Designing a minibinder for a Bdellovibrionota acylphosphatase

The target was an acylphosphatase from Bdellovibrionota, a member of a family of small enzymes that hydrolyse acyl phosphates. The sequence used may be just one domain of the protein.

Target sequence: MIARKITYRGNFNNESLGDIFNITRNNEITGLVKKVSDQEVELSLEGDSAQIKLIQHQIERKVKSAIKDKSIEPMPYQYYVGVTLLA

The site combined a strand at the target's C-terminus, the loop leading into it and one face of a neighbouring helix. Work began from an 88-residue minibinder.

Starting design: GELREAASFKNALEEAAKKPYGIEKPVLYNFKFSSMELGGILVAMADTPDFQLVLVEDSEGKQKLMPVDKNISFVDLLKKIKEALASN

The predicted pose of the binder on its target:
Amino acid sequence: MIARKITYRGNFNNESLGDIFNITRNNEITGLVKKVSDQEVELSLEGDSAQIKLIQHQIERKVKSAIKDKSIEPMPYQYYVGVTLLA
Amino acid sequence: GELREAASFKNALEEAAKKPYGIEKPVLYNFKFSSMELGGILVAMADTPDFQLVLVEDSEGKQKLMPVDKNISFVDLLKKIKEALASN
């Protein structure tokens, strides 16, 4: 069980935001998908490291054209209930 | 904040689903829960084997519970949420 904050920067619309949310919530993790702006989506994910890596790969493959940059940092556990989209 | 609000909203979905759908609380524990906060609109979602249950709460606290296709696109889901709010 790990906690990671992943920030994607680029250009996001409702379709790409929906892809990010659906990929995230359809895996065995909890967290927050926050649309900071049309140019920045921040994921705070808690779960198995293999599941978090899978989510990253699926997102980056699905919305490749929307992503220009990525950063990853550790975070303290927030103990999320399910996956929440904040937009 | 967010953890407490999501847990409270999960409980609201569980209570709202009992009567119209015959879904008991123990069965709901096996359902995947997710939620959305969209500019003051709260949405709770639970996957059942056959459909996705969606509870929408507007800024005035008015709620509507609706079933949606599990494979609904996000754009179409947003559209259904707007429609539910218009009928409240």

The binder's first strand paired with the target's Val83 to Ala87. Its second helix met the target helix at Asn14, Gly18 and Phe21, its Ser34 and Gln52 hydrogen-bonded to target Arg25, and its Leu3 lay against the target loop at Gln78 to Tyr80.

All structures and binding outcomes here were computed predictions, and none was measured in an experiment. Each variant was made from, and compared with, the best design up to that point, called the parent. Replacements always refer to the binder.

Variant 1. With Ala12→Lys and Phe33→Ala, the binder was predicted to bind less tightly than the parent, the starting design. Phe33, on the first strand, had rested against target Val81, whereas alanine made no lasting contact. Binder Leu3 also left target Gln78, and binder Ser34 lost its hydrogen bond to target Arg25. Position 12, on the first helix, stayed clear of the target as either residue. Removing the aromatic ring was the likelier cause, though it was not tested alone.

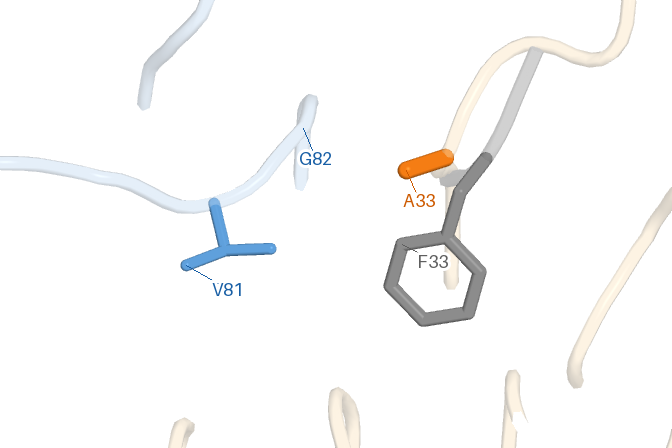
Phe33→Ala near target Val81 and Gly82, with the old side chain in gray, the new one in orange and target residues in blue. Each close-up shows one of several predicted models, with close polar atoms joined by dashes; the text counts only contacts that most of the models share.

Variant 2. The Ser34→Thr and Ser35→Glu mutant was expected to bind far less avidly than the parent, and no reliable bound arrangement emerged. In the parent, Ser34 had hydrogen-bonded to target Arg25, while Ser35 paired through its backbone with target Val83 and Leu85 and hydrogen-bonded to Thr84. A branched side chain and a new charge at the centre of the strand pairing could each have been disruptive.

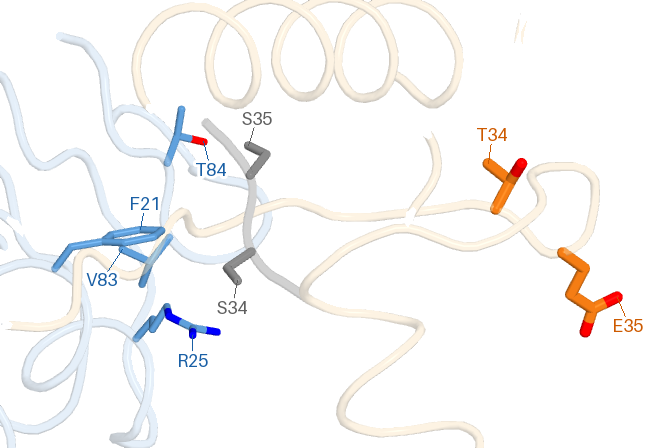
Ser34→Thr and Ser35→Glu laid onto the parent's pose, with target Phe21, Arg25, Val83 and Thr84.

Variant 3. The predicted affinity conferred by Met45→Leu and Leu78→Phe trailed the parent's by a wide margin. Met45, on the second strand, had touched target Phe21, and Leu78, on the second helix, had touched target Asn14. The variant could not be placed on the target with confidence. Both positions stayed hydrophobic, which suggested that shape mattered in the surface facing the target helix.

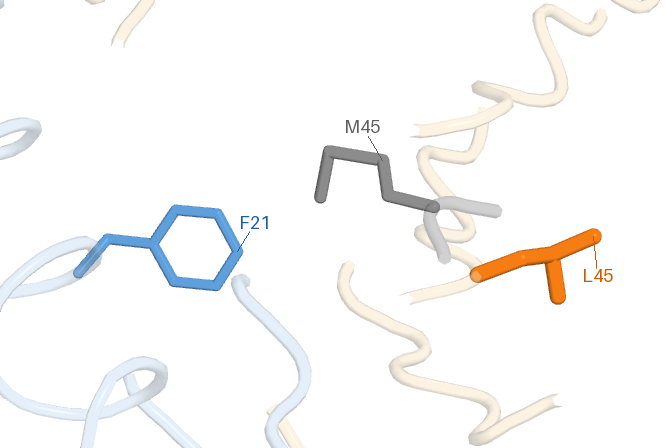
Met45→Leu laid onto the parent's pose, beside target Phe21.

Variant 4. With Lys10→Glu and Phe33→Leu, the modelled binder held the target much less tightly, and its position was uncertain. Lys10, on the first helix, had only grazed target Val81, the residue that Phe33 leaned on. The pair reversed a charge and shrank a hydrophobic side chain around the same valine, so their effects could not be separated.

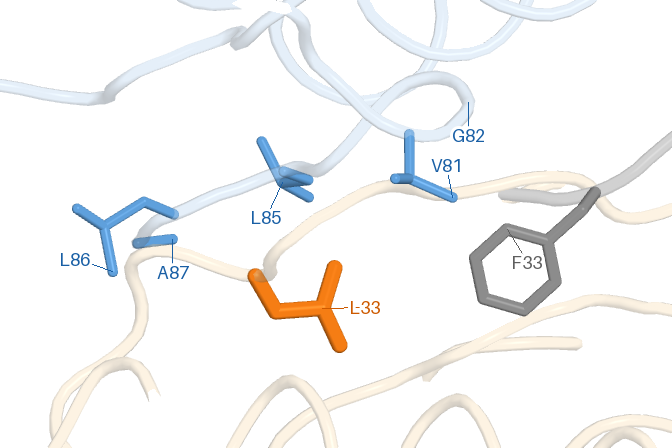
Phe33→Leu laid onto the parent's pose, with target Val81, Gly82 and Leu85 to Ala87.

Variant 5. The Ala7→Thr and Lys32→Glu mutant was predicted to bind far less avidly than the parent. Ala7, on the first helix, had been in marginal contact with target Val81. Lys32, in the loop before the first strand, had formed a salt bridge with target Glu28. No dependable complex was obtained, but putting an acid opposite another acid plausibly turned attraction into repulsion.

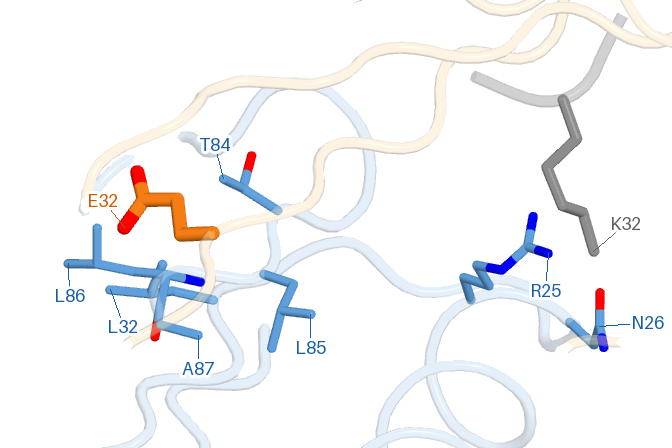
Lys32→Glu laid onto the parent's pose, with target residues including Arg25 and Asn26.

Variant 6. The computed affinity conferred by Ser34→Ile and Gln52→Trp fell far below the parent's, with no trustworthy binding geometry. Ser34 and Gln52, the latter on the third strand, had both hydrogen-bonded to target Arg25. Neither new side chain was a good hydrogen-bond acceptor, and both were bulkier, so the arginine probably faced crowded, greasy surroundings in place of polar partners.

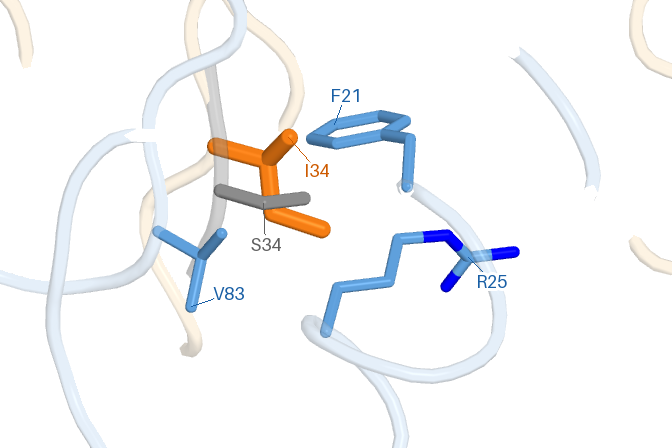
Ser34→Ile with target Phe21, Arg25 and Val83.

Variant 7. With Ser35→Phe and Met45→His, the binder was predicted to bind less tightly. Phe35 kept the backbone pairing and lay against target Thr84 instead of hydrogen-bonding to it. His45 only brushed target Phe21 and Arg25. Binder Lys32 gained a hydrogen bond to the target's Arg25 backbone, but binder Leu3 and Phe33 left target Gln78 and Val81, and binder Gly39 lost its backbone bond to target Ala87. The pairing seemed to hold in the middle while loosening at its ends.

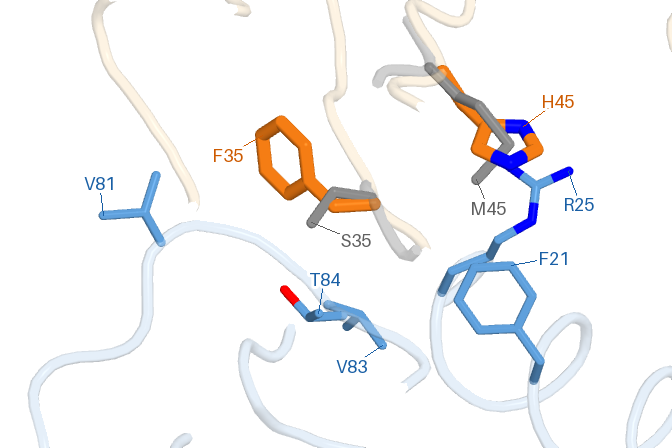
Ser35→Phe and Met45→His with target Phe21, Arg25, Val81, Val83 and Thr84.

Variant 8. The Ser34→Phe and Phe74→Ser mutant was expected to bind much less avidly than the parent, and it found no convincing place on the target. Phe74, on the second helix, had covered target Gly18, Phe21 and Leu85. Glycine leaves room on a helix surface for a large ring, and serine was presumably too small and polar to fill it. Phe34 also removed a polar partner of target Arg25.

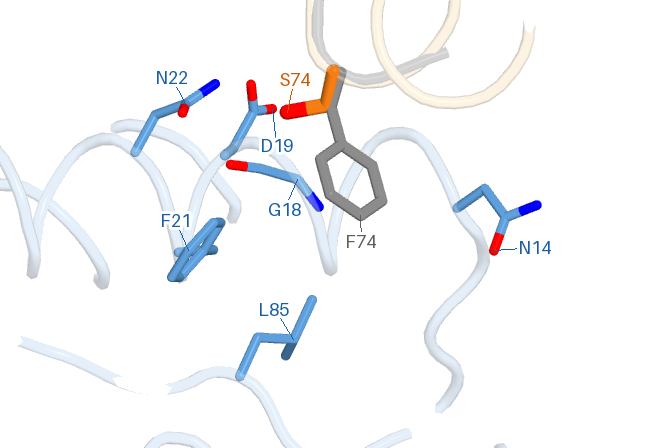
Phe74→Ser laid onto the parent's pose, with target residues including Gly18, Phe21 and Leu85.

Variant 9. The predicted affinity conferred by Ala12→Lys and Met45→Ile exceeded the parent's. Lys12 again made no lasting contact, and Ile45 only skimmed target Phe21 and Arg25, where methionine had sat firmly against Phe21. The contacts did not explain the gain. Isoleucine favors strands and lysine suits an exposed helix, so either may have steadied the binder's own fold. This variant became the parent.

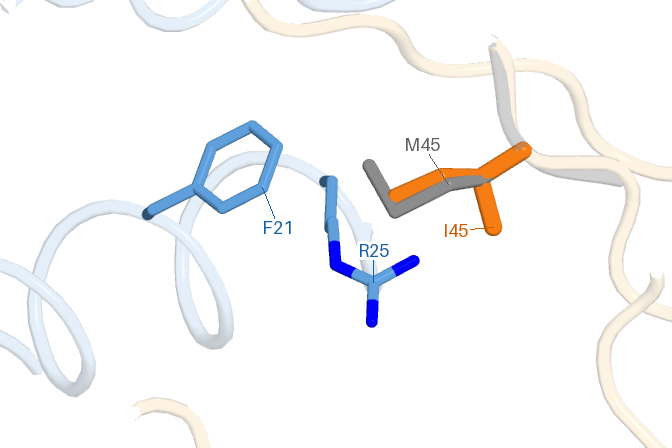
Met45→Ile with target Phe21 and Arg25.

Variant 10. With Ser35→Ile and Glu37→Ile, the binder was predicted to bind about as tightly as before. Both first-strand positions kept their backbone pairing. Ile35 traded the hydrogen bond to target Thr84 for nonpolar contact, and Ile37 reached Thr84 as well as target Leu86, which glutamate had already touched. Binder Glu2 also met Leu86. The added hydrophobic contact may have offset the lost hydrogen bond, and the parent was retained.

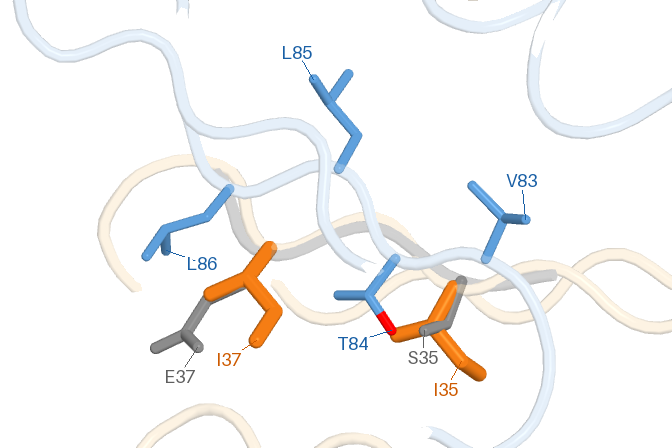
Ser35→Ile and Glu37→Ile with target Val83 to Leu86.

Variant 11. The Lys32→Ser and Leu78→Thr mutant was computed to bind far less avidly than the parent, without a well-defined complex. In this parent, Lys32 had bonded to the backbone of target Asn27 and formed a salt bridge with Glu28, while Leu78 touched target Asn14. Both new side chains were shorter, and probably fell short of these partners.

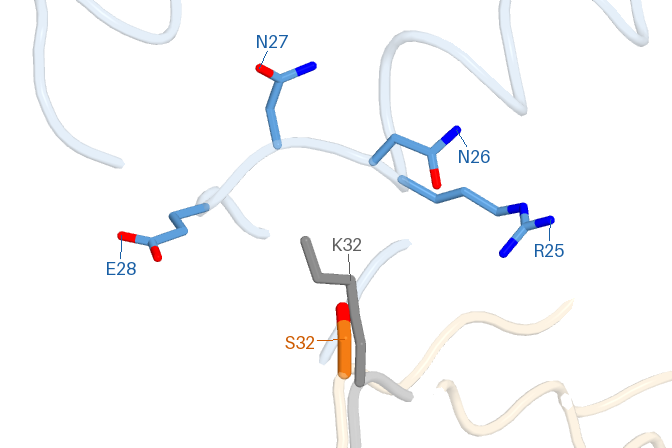
Lys32→Ser with target Arg25 to Glu28.

Variant 12. The predicted affinity conferred by Met36→Phe and Asp47→Glu lagged far behind the parent's. Phe36, on the first strand, still touched target Phe21 and Leu85, and Glu47, on the second, kept the aspartate's salt bridge to target Arg25. Elsewhere, binder Phe33 and Ser34 gained contacts with target Val83, and binder Glu2 with target Leu86. However, binder Glu37, Gly39 and Leu78 lost their hold on target Leu86, Ala87 and Asn14, respectively. The larger side chains may have tilted the binder away from the end of the target strand.

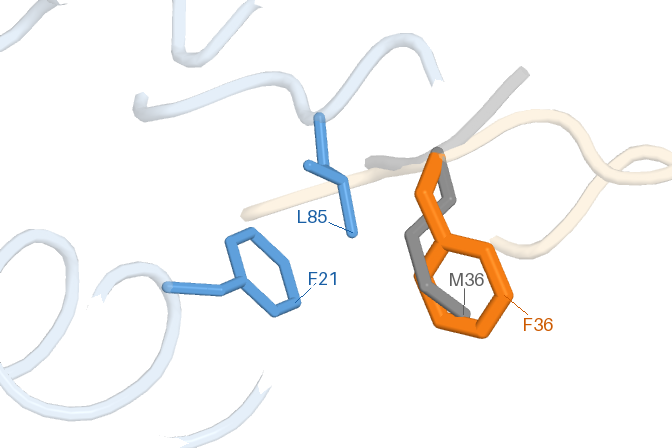
Met36→Phe with target Phe21 and Leu85.

Variant 13. With Ala6→Lys and Phe74→Ile, the modelled binder held the target much less tightly. Lys6, on the first helix, lay against target Thr84, which alanine had merely grazed along with Val81. Ile74 still met target Gly18 and Phe21 but no longer reached Leu85. Binder Gly39 and Leu78 again parted from target Ala87 and Asn14. Together with variant 8, this suggested that position 74 needed enough size to span the target's helix and strand.

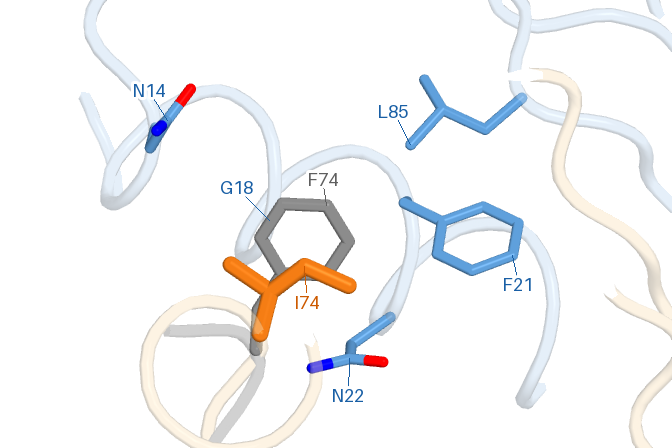
Phe74→Ile with target Asn14, Gly18, Phe21, Asn22 and Leu85.

Variant 14. The Ala7→Ser and Ser35→Thr mutant was expected to bind much as the parent did, and was not carried forward. Ser7 remained on the fringe of target Val81, and Thr35 preserved the backbone pairing and the hydrogen bond to target Thr84, as suited another hydroxyl side chain. Binder Phe33 lost contact with Val81 and binder Ser34 its hydrogen bond to target Arg25, so neither interaction seemed indispensable.

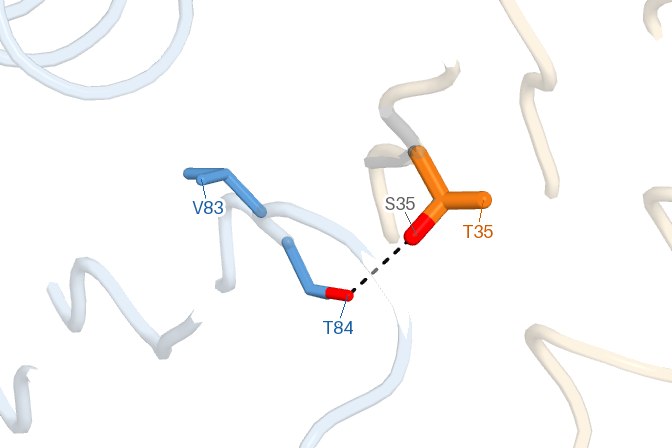
Ser35→Thr with target Val83 and Thr84.

Variant 15. The computed affinity conferred by Phe33→Leu and Ser35→Ile trailed the parent's. Leu33 gave up target Val81 and only brushed Gly82 and Val83. Ile35 behaved as in variant 10, keeping the pairing and leaning on target Thr84. Binder Leu3 also reached Thr84, while binder Gln52 lost its hydrogen bond to target Arg25. Since Ile35 had been tolerated before, Leu33 was the stronger suspect, although Ile35's partner replacement differed.

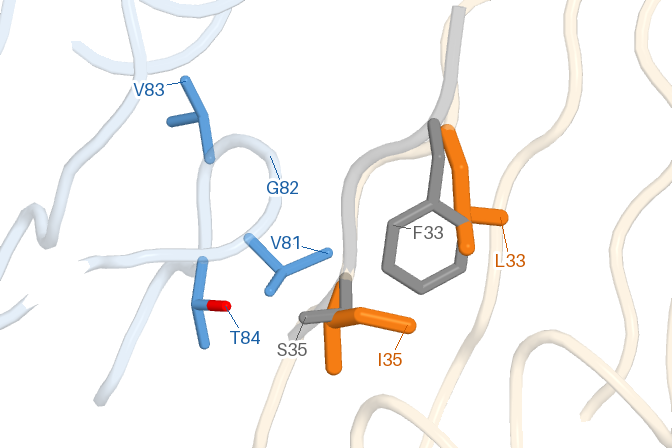
Phe33→Leu and Ser35→Ile with target Val81 to Thr84.

Variant 16. With Glu5→Val and Phe9→Gln, the binder was predicted to bind more tightly. Neither position, both on the first helix, had lasting contact with the target before or after, so the interface offered no explanation. An effect on the helix's own stability or placement was possible. Both replacements were carried into the new parent.

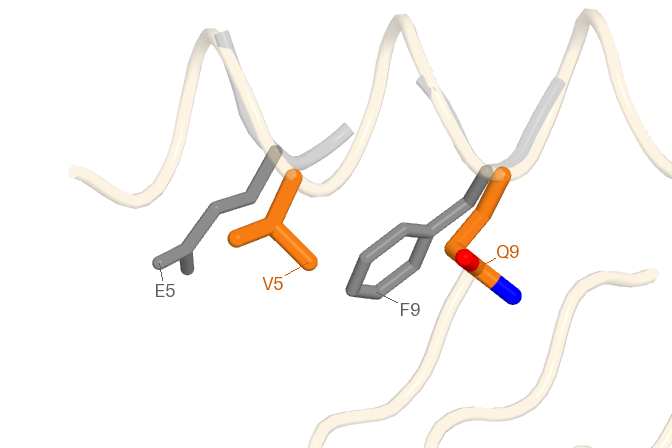
Glu5→Val and Phe9→Gln, with no target residue close enough to be drawn.

Variant 17. The Ser34→Asp and Glu37→Ile mutant was expected to bind more avidly than the parent, and replaced it. Asp34 turned serine's hydrogen bond with target Arg25 into a salt bridge, and also touched target Val83 and hydrogen-bonded to its backbone. Ile37 kept the backbone pairing with target Leu85 and Ala87 and covered Thr84 as well as Leu86. A small acid suited the arginine, and a branched hydrophobe suited the strand face. Ile37 had brought no net gain in variant 10, which pointed to Asp34 without isolating it.

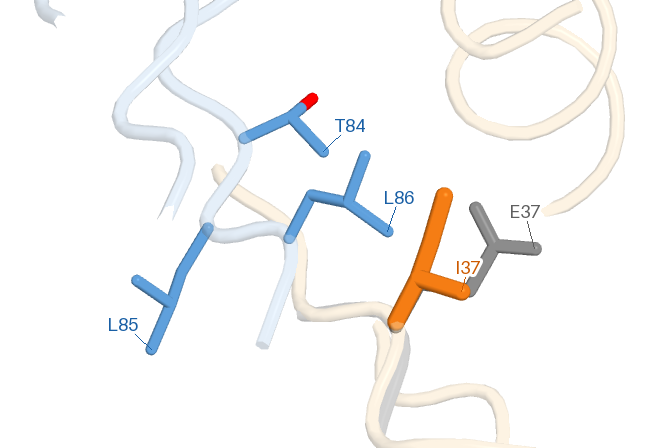
Glu37→Ile with target Thr84, Leu85 and Leu86.

Variant 18. The predicted affinity conferred by Val27→Ala and Phe31→Arg fell below the parent's. These binder loop positions had no lasting target contact in either form, yet nearby binder Phe33 lost its contact with target Val81. The two hydrophobic residues may have supported the approach to the first strand, though the contacts alone did not account for the drop.

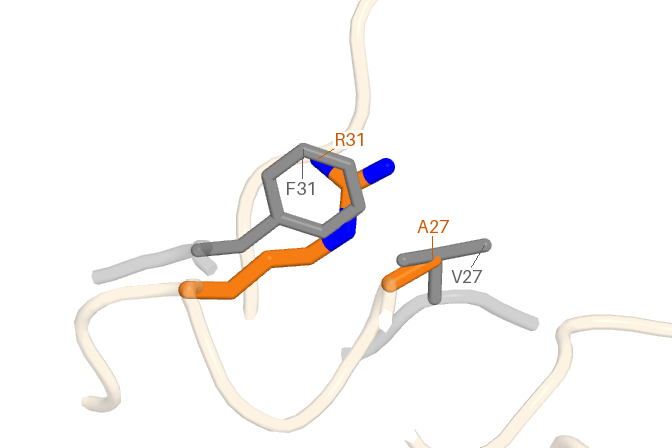
Val27→Ala and Phe31→Arg, with no target residue close enough to be drawn.

Variant 19. With Lys32→Pro and Met36→Ile, the binder was predicted to bind far less tightly, and no reliable complex formed in the model. In this parent, Lys32 had lain along target Arg25 and hydrogen-bonded to its backbone, while Met36 touched target Phe21 and Leu85. Proline could not donate that bond and would have constrained the loop, and isoleucine lacked methionine's reach and flexibility. Either could have been responsible.

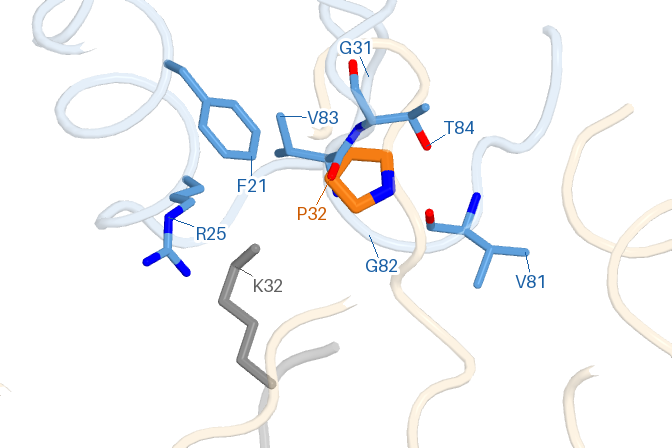
Lys32→Pro laid onto the parent's pose, with target residues including Phe21, Arg25 and Val81 to Thr84.

The best design overall was variant 17, which carried Glu5→Val, Phe9→Gln, Ala12→Lys, Ser34→Asp, Glu37→Ile and Met45→Ile. It was predicted to bind far better than the starting design, with a confidently modelled interface.

Final design: GELRVAASQKNKLEEAAKKPYGIEKPVLYNFKFDSMILGGILVAIADTPDFQLVLVEDSEGKQKLMPVDKNISFVDLLKKIKEALASN

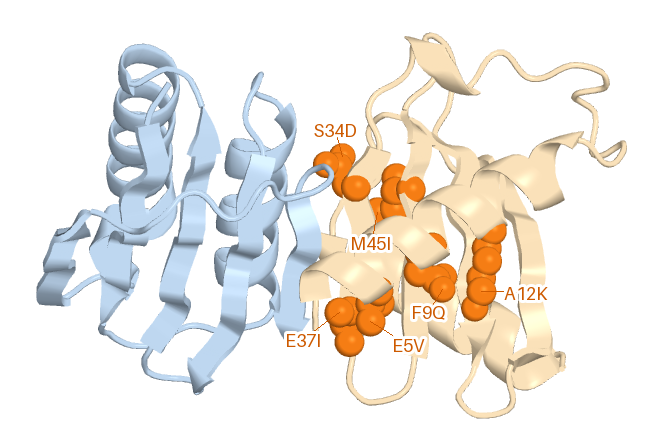
The whole final complex, with the target in pale blue, the binder in pale orange and side chains that differ from the start as orange spheres.

For this target, the predictions favored a binder strand paired along the whole of target Val83 to Ala87, through the backbones of binder positions 35, 37 and 39. Every variant seen to lose the Gly39 bond to Ala87 fared worse. Position 35 accepted serine or threonine beside target Thr84, and isoleucine in one combination, while isoleucine at 37 suited target Thr84 and Leu86.

Against target Gly18, Phe21 and Leu85, the predictions favored binder Phe74 and the flexible Met36, with Leu78 meeting target Asn14 and isoleucine at 45 on the margin. Around target Arg25 they favored compact acids and polar partners, namely binder Asp34, Asp47 and Gln52. Binder Lys32 and Phe33 were best left in place at the entrance to the strand.

The changes to avoid were hydrophobic bulk at 34, smaller residues at 33 and 74, loss of the lysine at 32, and reshaping at 36 or 78. Because replacements always came in pairs, these preferences were inferences rather than isolated effects. Positions away from the target also shifted the predictions in both directions, so the binder's own fold deserved attention alongside its contacts.